A phenylalanine on one helix of the target, a helix-turn-helix domain protein, forms a hydrophobic patch with a tyrosine and nearby leucines. Lysines and aspartates border the patch, and a 124-residue nanobody is modelled against it. All structures and binding effects here are computed, not measured, and may be mistaken.

Target sequence: MTKKLAENLTKLRKEKGLKQTDMALFLKINNRQYQRYESGDSEPKLDTLIALADYFDVSLDYLVGRTDEK

Starting nanobody: AVQLQASGGGFVQPGGSLRLSCAASGFPIILLITGWFRQAPGKEREFVSYIRSNRGPTYYEDSVKGRFTISRDNSKNTVYLQMNSLRAEDTATYYCAARRLGRDLRSESDVDYWGQGTQVTVSS

The two are predicted to dock like this:
């Protein structure tokens, strides 16, 4: 798994004009845990990845960096 | 807790217009898929329209396309349904609905949160 997930999360969040605290609220996790996803210090579990892909309207393959195509 | 309050219903002549409002509290509406269902007397509650996230696409049931427009005002935490060229068959109780996780808001099983209904009556 590349660090592409952390980069894509940051890019997608900023494109929507959202703060990291908005994403933490959406996922019902604390702010530090979400910050770890975007720093690459923690990897989201499958259910969290699916929720993020659904919210941003992208494929799981794009989100985790298996493709450059959304 | 998420609460949705629908308003703006009323009596209108065919060809008229109404704007429904759905004010949300307890959760930012930008983080929700939000939309409208309606139920005519003796019929099932049916999908009307939904909007994904702040910049997400809008979706409409075929019979309302071109006449109804869904929109969102994030600063007021409110979703709107502008209904133009109203017809008698649009007469129904309209319900605001929302979903946190997923992609669609097309059936009752998709809905996490319901608002109270607002009555729209179109008659001459």
């Amino acid at each position: 798994m590349t660090k592409k997930l952390a980069e894509n999360l940051t890019k997608l969040r900023k494109e929507k004009g959202l703060k990291q605290t908005d994403m933490a609220l959406f996922l019902k996790i604390n702010n530090r845990q979400y910050q770890r996803y975007e720093s690459g210090d923690s990897e989201p579990k499958l259910d969290t990845l699916i929720a993020l892909a659904d919210y941003f309207d992208v494929s799981l393959d794009y989100l985790v960096g298996r493709t450059d195509e959304k | 807790a998420v609460q949705l309050q629908a308003s703006g219903g009323g009596f209108v002549q065919p060809g008229g217009s109404l704007r429904l409002s759905c004010a949300a509290s307890g959760f930012p509406i930008i983080l929700l898929i939000t939309g409208w269902f309606r139920q005519a007397p003796g019929k099932e509650r049916e999908f009307v329209s939904y909007i994904r996230s702040n910049r997400g696409p809008t979706y409409y049931e075929d019979s309302v396309k071109g006449r109804f427009t869904i929109s969102r005002d994030n600063s007021k935490n409110t979703v709107y349904l502008q209904m133009n060229s109203l017809r008698a068959e649009d007469t129904a109780t309209y319900y605001c609905a929302a979903r946190r996780l997923g992609r669609d808001l097309r059936s009752e099983s998709d809905v996490d949160y319901w608002g109270q209904g607002t009555q729209v009556t179109v008659s001459s």

Numbering runs sequentially along each chain and follows no antibody scheme. At the start, the binder's CDR1 loop lies against target Leu18, Leu25, Phe26 and Tyr55. CDR2 reaches target Lys16, Tyr55 and Asp57, while CDR3 spans from target Phe26 to the acidic pair Asp54 and Asp57. Each mutant is built on the current lead and compared with it.

## Mutant 1: N54S+G56D

If the binder takes on N54S+G56D, its engagement with the target is predicted to be enhanced. Neither CDR2 position has a steady target contact beforehand. Binder Ser54 now rests against target Lys16 and Phe56, while binder Asp56 finds no partner. Binder Ser53 gains a backbone hydrogen bond to target Lys16, although binder Arg103 loses its bonds to the target backbone and binder Arg55 comes near the like charge of target Lys70.

A better-seated CDR2 may explain the gain, but neither substitution can be credited alone. Both are carried forward.

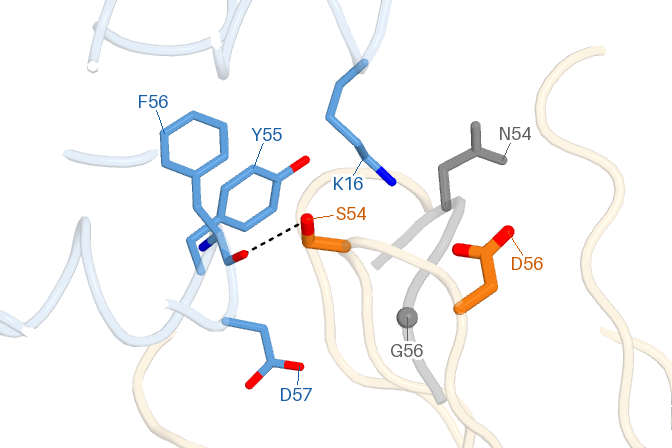
N54S+G56D near target Lys16, Tyr55, Phe56 and Asp57, with the old binder laid onto the new pose, old side chains gray, new ones orange and target residues blue. Here and below, any dashes link polar atoms that lie close in one sampled model; the text follows the consensus of the predictions, so the two can differ.

## Mutant 2: R100V

Should R100V be made, predicted recognition of the target deteriorates sharply. Binder Arg100, in CDR3, lies against target Phe26 and Lys28 and hydrogen-bonds to the Phe26 backbone. Valine keeps only the Phe26 packing, and binder Arg103 also loses its salt bridge to target Asp57. Arginine's reach and hydrogen bonding seem to outweigh any repulsion from the nearby lysine, so it stays.

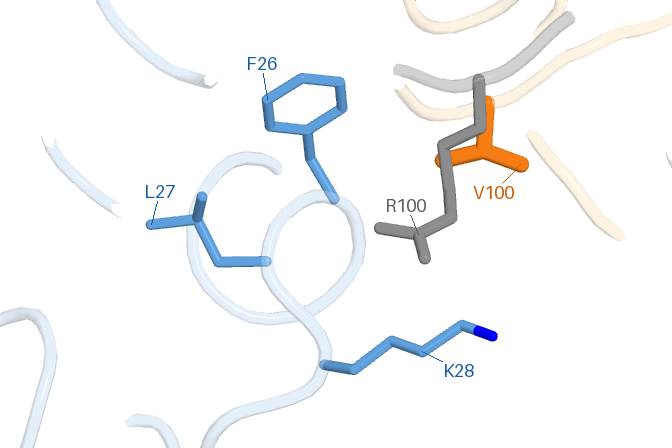
R100V beside target Phe26, Leu27 and Lys28.

## Mutant 3: L31V+G102N

The L31V+G102N variant is one to drop, as it is predicted to bind far worse. Binder Leu31, in CDR1, nestles among target Leu18, Asp22, Phe26 and Tyr55, whereas binder Gly102, in CDR3, just grazes target Asp54. The mutant cannot be placed reliably, so its contacts are unknown. Valine may be too short for the patch, or asparagine may strain a loop that suits glycine.

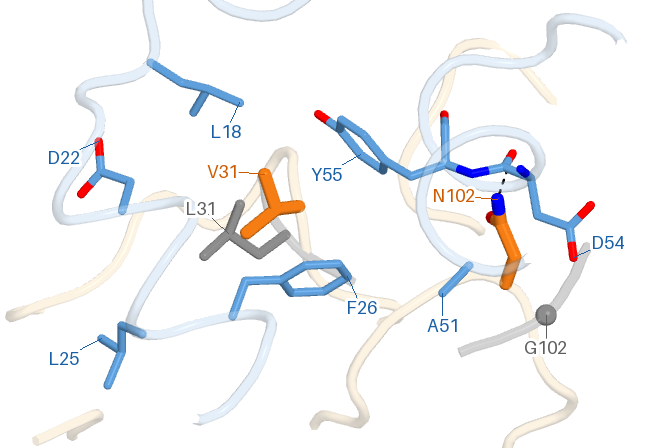
L31V+G102N with target Leu18, Asp22, Phe26, Asp54 and Tyr55.

## Mutant 4: R55G

As a result of R55G, computed affinity increases. Binder Arg55, in CDR2, sits near target Lys70, and glycine removes that pairing of positive charges without making a contact of its own. Binder Arg103 regains its bond to the backbone of target Val58. Meanwhile binder Leu31 leaves target Leu18, and binder Ser53 loses its bond to target Lys16. Relief of repulsion is a plausible cause, as is a more pliable loop. This mutant becomes the current lead.

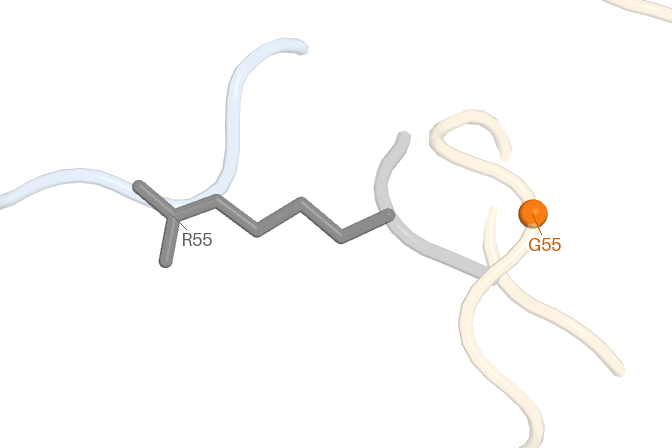
R55G with the old binder laid onto the new pose and no target residue near enough to draw.

## Mutant 5: S54N+L101N

Following S54N+L101N, the binder is expected to hold the target much less tightly. Binder position 54 goes from light contacts to packing against target Lys16. In CDR3, binder Leu101 leans on target Phe26, but asparagine only brushes that residue and Ala51. Binder Arg100 also lets go of target Phe26, moving its hydrogen bond to the backbone of target Leu25. Poorer cover of the aromatic ring is the likely cost, though the two substitutions are not separated. Neither is kept.

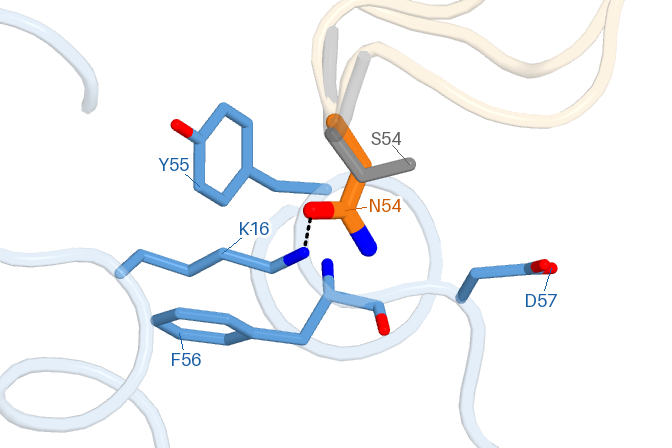
S54N near target Lys16, Tyr55, Phe56 and Asp57.

## Mutant 6: S54N+R100V

Following S54N+R100V, modelled binding is greatly reduced, and no dependable pose emerges. In the current lead, binder Ser54 only skims the target, while binder Arg100 grips target Phe26. The result agrees with R100V alone in mutant 2 and says little about position 54.

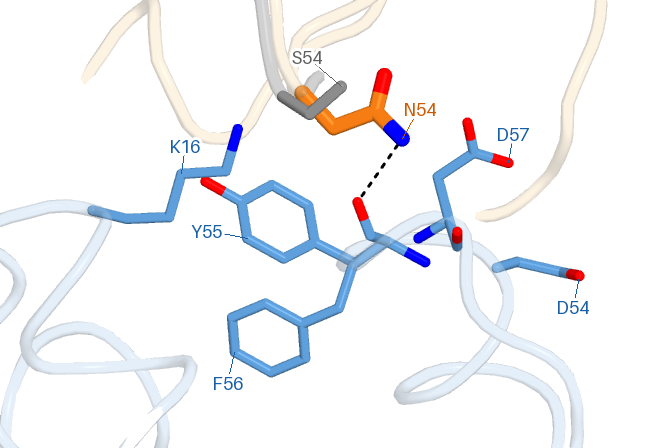
S54N with target Lys16, Asp54, Tyr55, Phe56 and Asp57.

## Mutant 7: L31R

If the binder takes on L31R, its predicted engagement is severely impaired. Binder Leu31 touches target Leu25, Phe26 and Tyr55 in the current lead, and the arginine version has no trustworthy placement. Burying a long, charged side chain among these residues would probably cost much of its hydration for little return. Leucine stays.

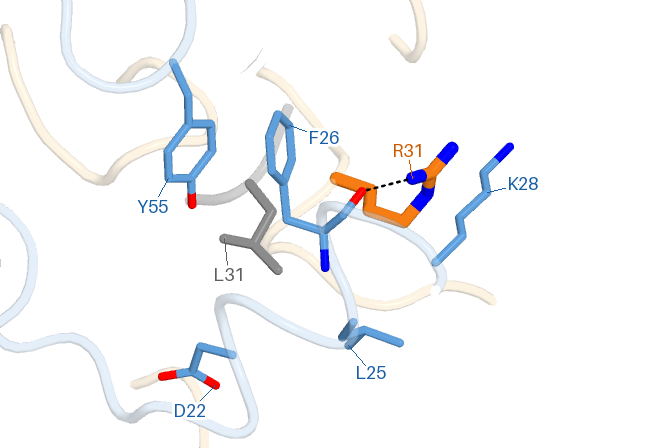
L31R among target Asp22, Leu25, Phe26, Lys28 and Tyr55.

## Mutant 8: P28S+S53R

Should P28S+S53R be made, recognition is expected to deteriorate markedly. Binder Pro28, in CDR1, rests on target Leu25, and binder Ser53, in CDR2, on target Tyr55. The new complex is too uncertain to read. Losing proline could loosen CDR1, and arginine could crowd the tyrosine, but the cause remains unresolved.

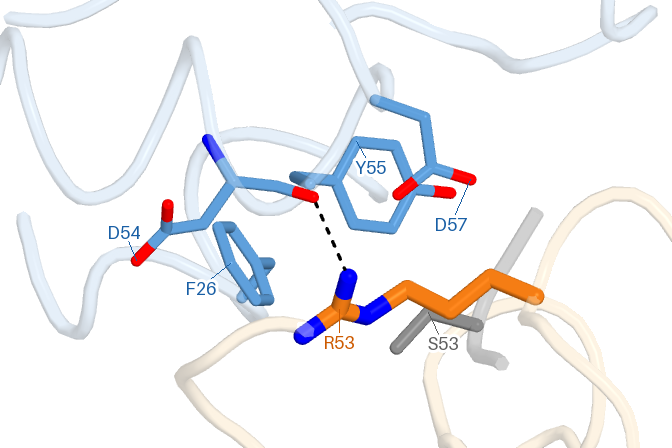
S53R near target Phe26, Asp54, Tyr55 and Asp57.

## Mutant 9: I33P+R100V

The I33P+R100V variant is dropped, with far worse predicted binding and no credible pose. Binder Ile33, in CDR1, makes no lasting target contact, though proline there could distort the backbone. Removing the hold of binder Arg100 on target Phe26 may be enough to account for the loss.

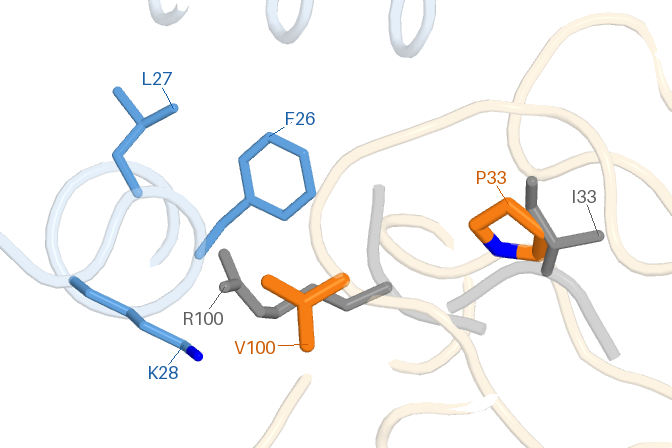
I33P+R100V with target Phe26, Leu27 and Lys28.

## Mutant 10: R100V+L101R

As a result of R100V+L101R, predicted affinity decreases. Binder Val100 still touches target Phe26 but lacks arginine's hydrogen bond and its contact with target Lys28. At binder position 101, arginine trades leucine's packing on target Phe26 for contact with target Ala51 and a hydrogen bond to the backbone of target Leu27. The new bond may partly replace the lost one, but the current lead stands.

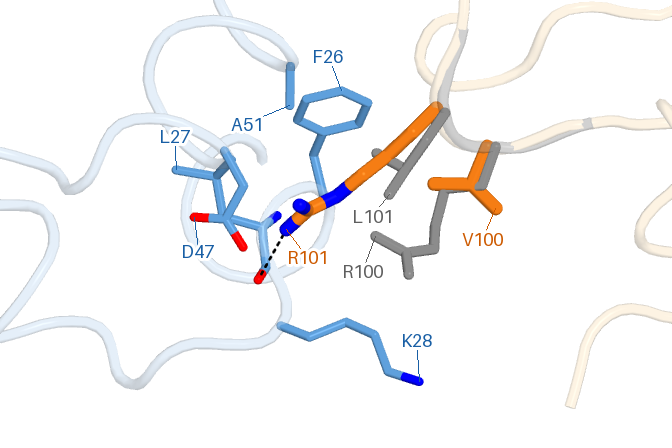
R100V+L101R beside target Phe26, Leu27, Lys28, Asp47 and Ala51.

## Mutant 11: P57R+R100V

Following P57R+R100V, the binder is predicted to bind far less tightly. Binder Pro57, in CDR2, has no steady partner, and arginine there reaches target Asp57 to form a salt bridge. Binder Val100 again retains only packing on target Phe26, and binder Arg103 loses its bond to target Val58. Whatever the new bridge contributes, it does not rescue the pair.

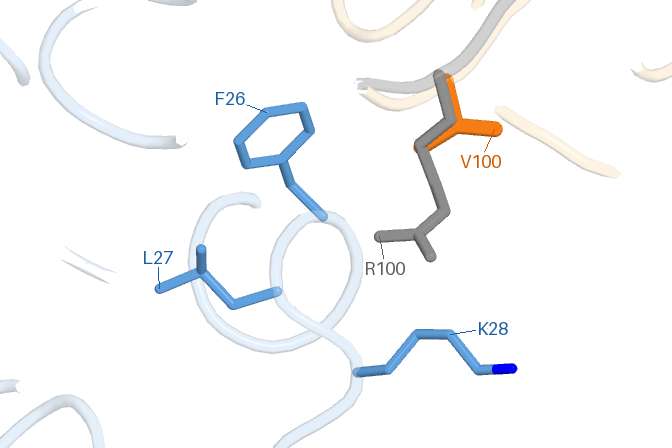
R100V near target Phe26, Leu27 and Lys28.

## Mutant 12: R103Y

Following R103Y, computed binding is strongly reduced. Binder Arg103, in CDR3, forms salt bridges with target Asp54 and Asp57 and hydrogen-bonds to the backbone of target Ala53 and Val58. Tyrosine offers only a hydrogen bond to target Asp57, and binder Leu31 shifts from target Leu25 to Leu18. This acidic corner appears to suit a guanidinium group, whose charge and multiple donors a neutral hydroxyl cannot match.

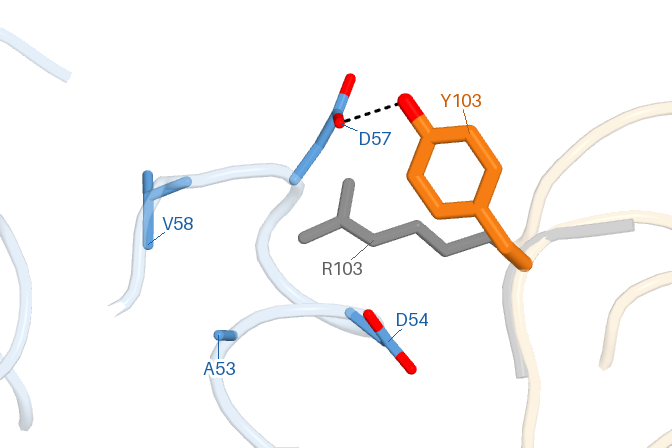
R103Y among target Ala53, Asp54, Asp57 and Val58.

## Mutant 13: R100V

If the current lead takes on R100V alone, modelled engagement is heavily impaired. Valine keeps contact with target Phe26 but gives up the backbone bond and target Lys28, and binder Arg103 loses its bond to target Val58. The penalty therefore holds in two backgrounds. Mutant 10, built on this same lead, falls less far, which suggests that L101R partly compensates when position 100 is valine.

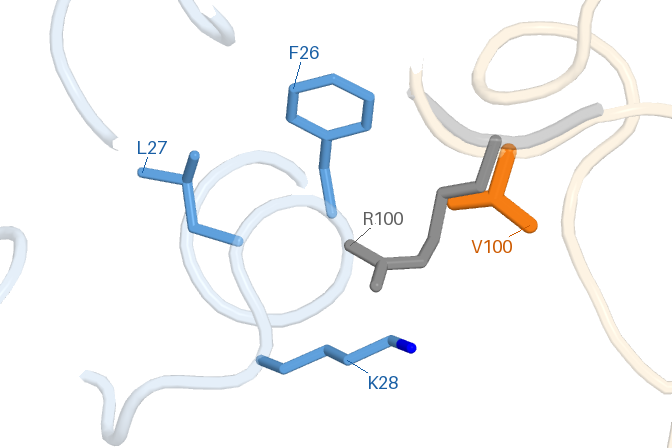
R100V alongside target Phe26, Leu27 and Lys28.

## Mutant 14: S54F

Should S54F be made, predicted recognition deteriorates. Binder Ser54 lightly touches target Lys16, Tyr55 and Asp57, whereas phenylalanine presses against target Lys16, Tyr55 and Phe56. The fuller packing does not explain the decline. Serine is retained.

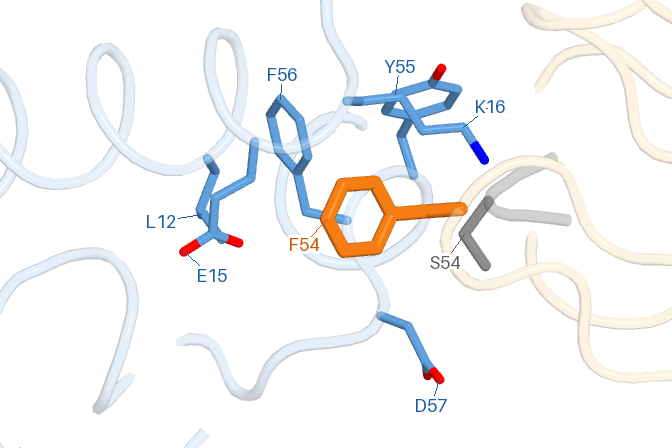
S54F near target Leu12, Glu15, Lys16, Tyr55 and Phe56.

## Mutant 15: S53Q+P57K

The S53Q+P57K variant is a keeper, predicted to bind the target better. Binder Gln53 lies against target Tyr55, as serine does before it. Binder Lys57 adds a salt bridge to target Asp57, which proline does not engage. That bridge is the most visible explanation, although glutamine or the removal of a rigid proline may contribute. The similar bridge in mutant 11 comes with R100V, which could mask any benefit. Both substitutions enter the current lead.

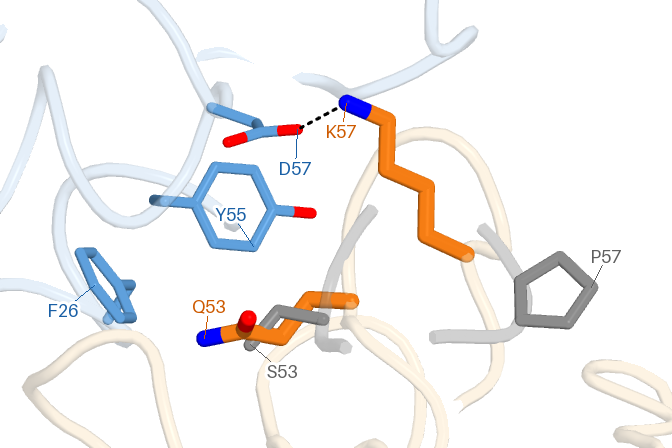
S53Q+P57K with target Phe26, Tyr55 and Asp57.

## Mutant 16: P28N+R52H

As a result of P28N+R52H, expected affinity decreases steeply. Binder Asn28 loses proline's contact with target Leu25. In CDR2, binder His52 keeps arginine's bond to the backbone of target Asp54 and still touches target Asp57, but the salt bridge is gone, consistent with histidine being mostly neutral. Binder Leu31 also leaves target Leu25, and binder Arg103 loses its bond to target Ala53. Both hydrophobic and charged contacts suffer, so either substitution could be responsible.

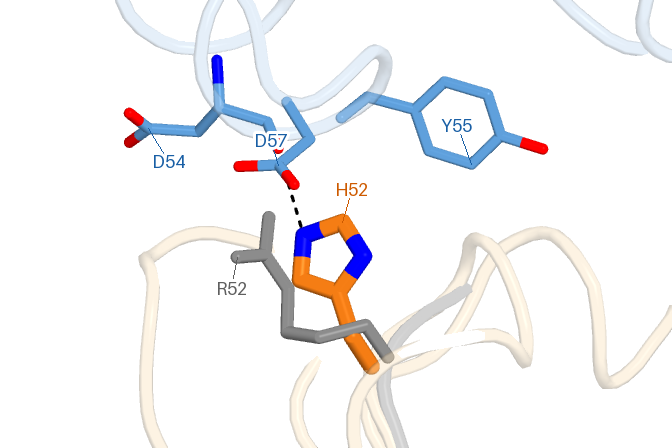
R52H beside target Asp54, Tyr55 and Asp57.

## Mutant 17: L31D+S54T

Following L31D+S54T, the binder is expected to bind much less tightly, and its position on the target is uncertain. In the current lead, binder Leu31 contacts target Asp22, Leu25, Phe26 and Tyr55, while binder Ser54 scarcely reaches target Lys16. A carboxylate in a hydrophobic patch, next to another aspartate, is the likelier problem, though threonine is not tested alone.

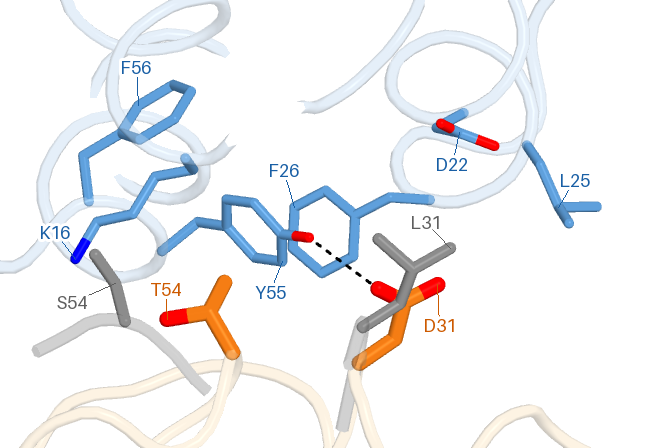
L31D+S54T with target Lys16, Asp22, Leu25, Phe26, Tyr55 and Phe56.

## Mutant 18: I30M

Following I30M, predicted binding is essentially unaltered. At this CDR1 position, both residues lie against target Leu18 and make a backbone hydrogen bond to target Tyr55. A hydrophobic side chain of similar size apparently serves equally well. The current lead keeps isoleucine.

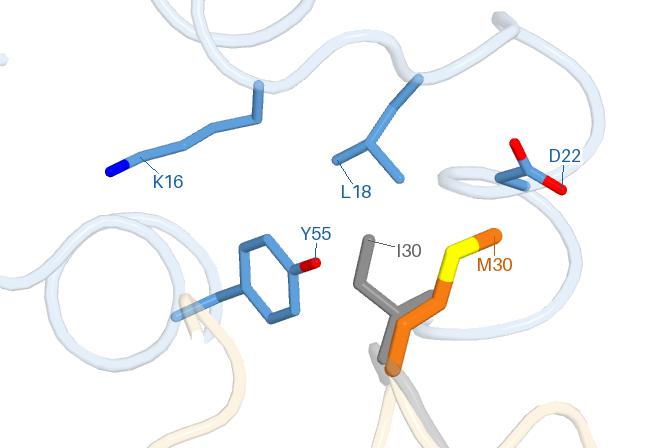
I30M near target Lys16, Leu18, Asp22 and Tyr55.

## Mutant 19: S54F

The S54F variant of the current lead brings no clear gain or loss in predicted binding. Phenylalanine again meets target Lys16, Tyr55 and Phe56, where serine only grazes the lysine. The outcome is milder than in mutant 14, so the neighbouring CDR2 substitutions may affect how bulk is tolerated. The added packing helps in neither background, and serine stays.

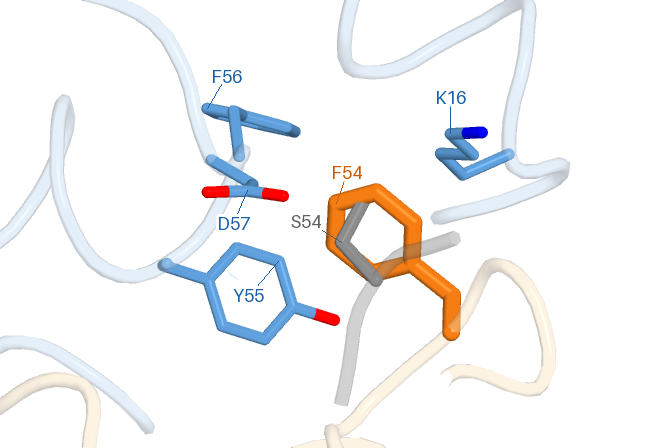
S54F beside target Lys16, Tyr55, Phe56 and Asp57.

## The final design

Mutant 15 is the best of the series and is predicted to bind far better than the start, with a confidently modelled interface. It carries S53Q+N54S+R55G+G56D+P57K, all in CDR2.

Final sequence: AVQLQASGGGFVQPGGSLRLSCAASGFPIILLITGWFRQAPGKEREFVSYIRQSGDKTYYEDSVKGRFTISRDNSKNTVYLQMNSLRAEDTATYYCAARRLGRDLRSESDVDYWGQGTQVTVSS

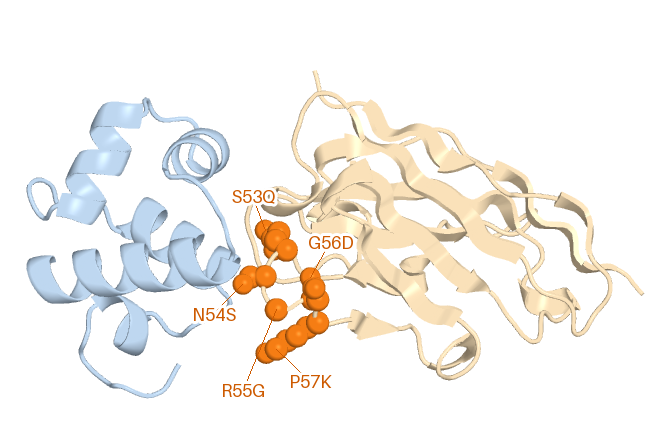
The whole final complex, with the target pale blue, the binder pale orange and side chains that differ from the start as orange spheres.

## What this target wants

The predictions favor hydrophobic cover over target Leu25, Phe26 and Tyr55. Binder Leu31 is central to it, and every mutant that replaces it fares far worse, though only arginine is tested alone. Binder Phe27, Pro28 and Leu101 complete the cover, with less direct evidence for each, and position 30 accepts isoleucine or methionine against target Leu18.

Around the patch, they favor long, positively charged hydrogen-bond donors. Single substitutions support binder Arg100 at the backbone of target Phe26 and binder Arg103 at target Asp54 and Asp57. Paired substitutions suggest that binder Arg52 and Lys57 also help by bridging to target Asp57.

In the middle of the binder's CDR2, they favor serine at 54 and glycine over arginine at 55, with Gln53 and Asp56 carried along but never isolated. The changes to avoid are charge at binder position 31, valine at 100, tyrosine at 103, and a positive side chain that approaches a target lysine with no compensating contact. Aromatic bulk at binder position 54 adds contact but no predicted affinity.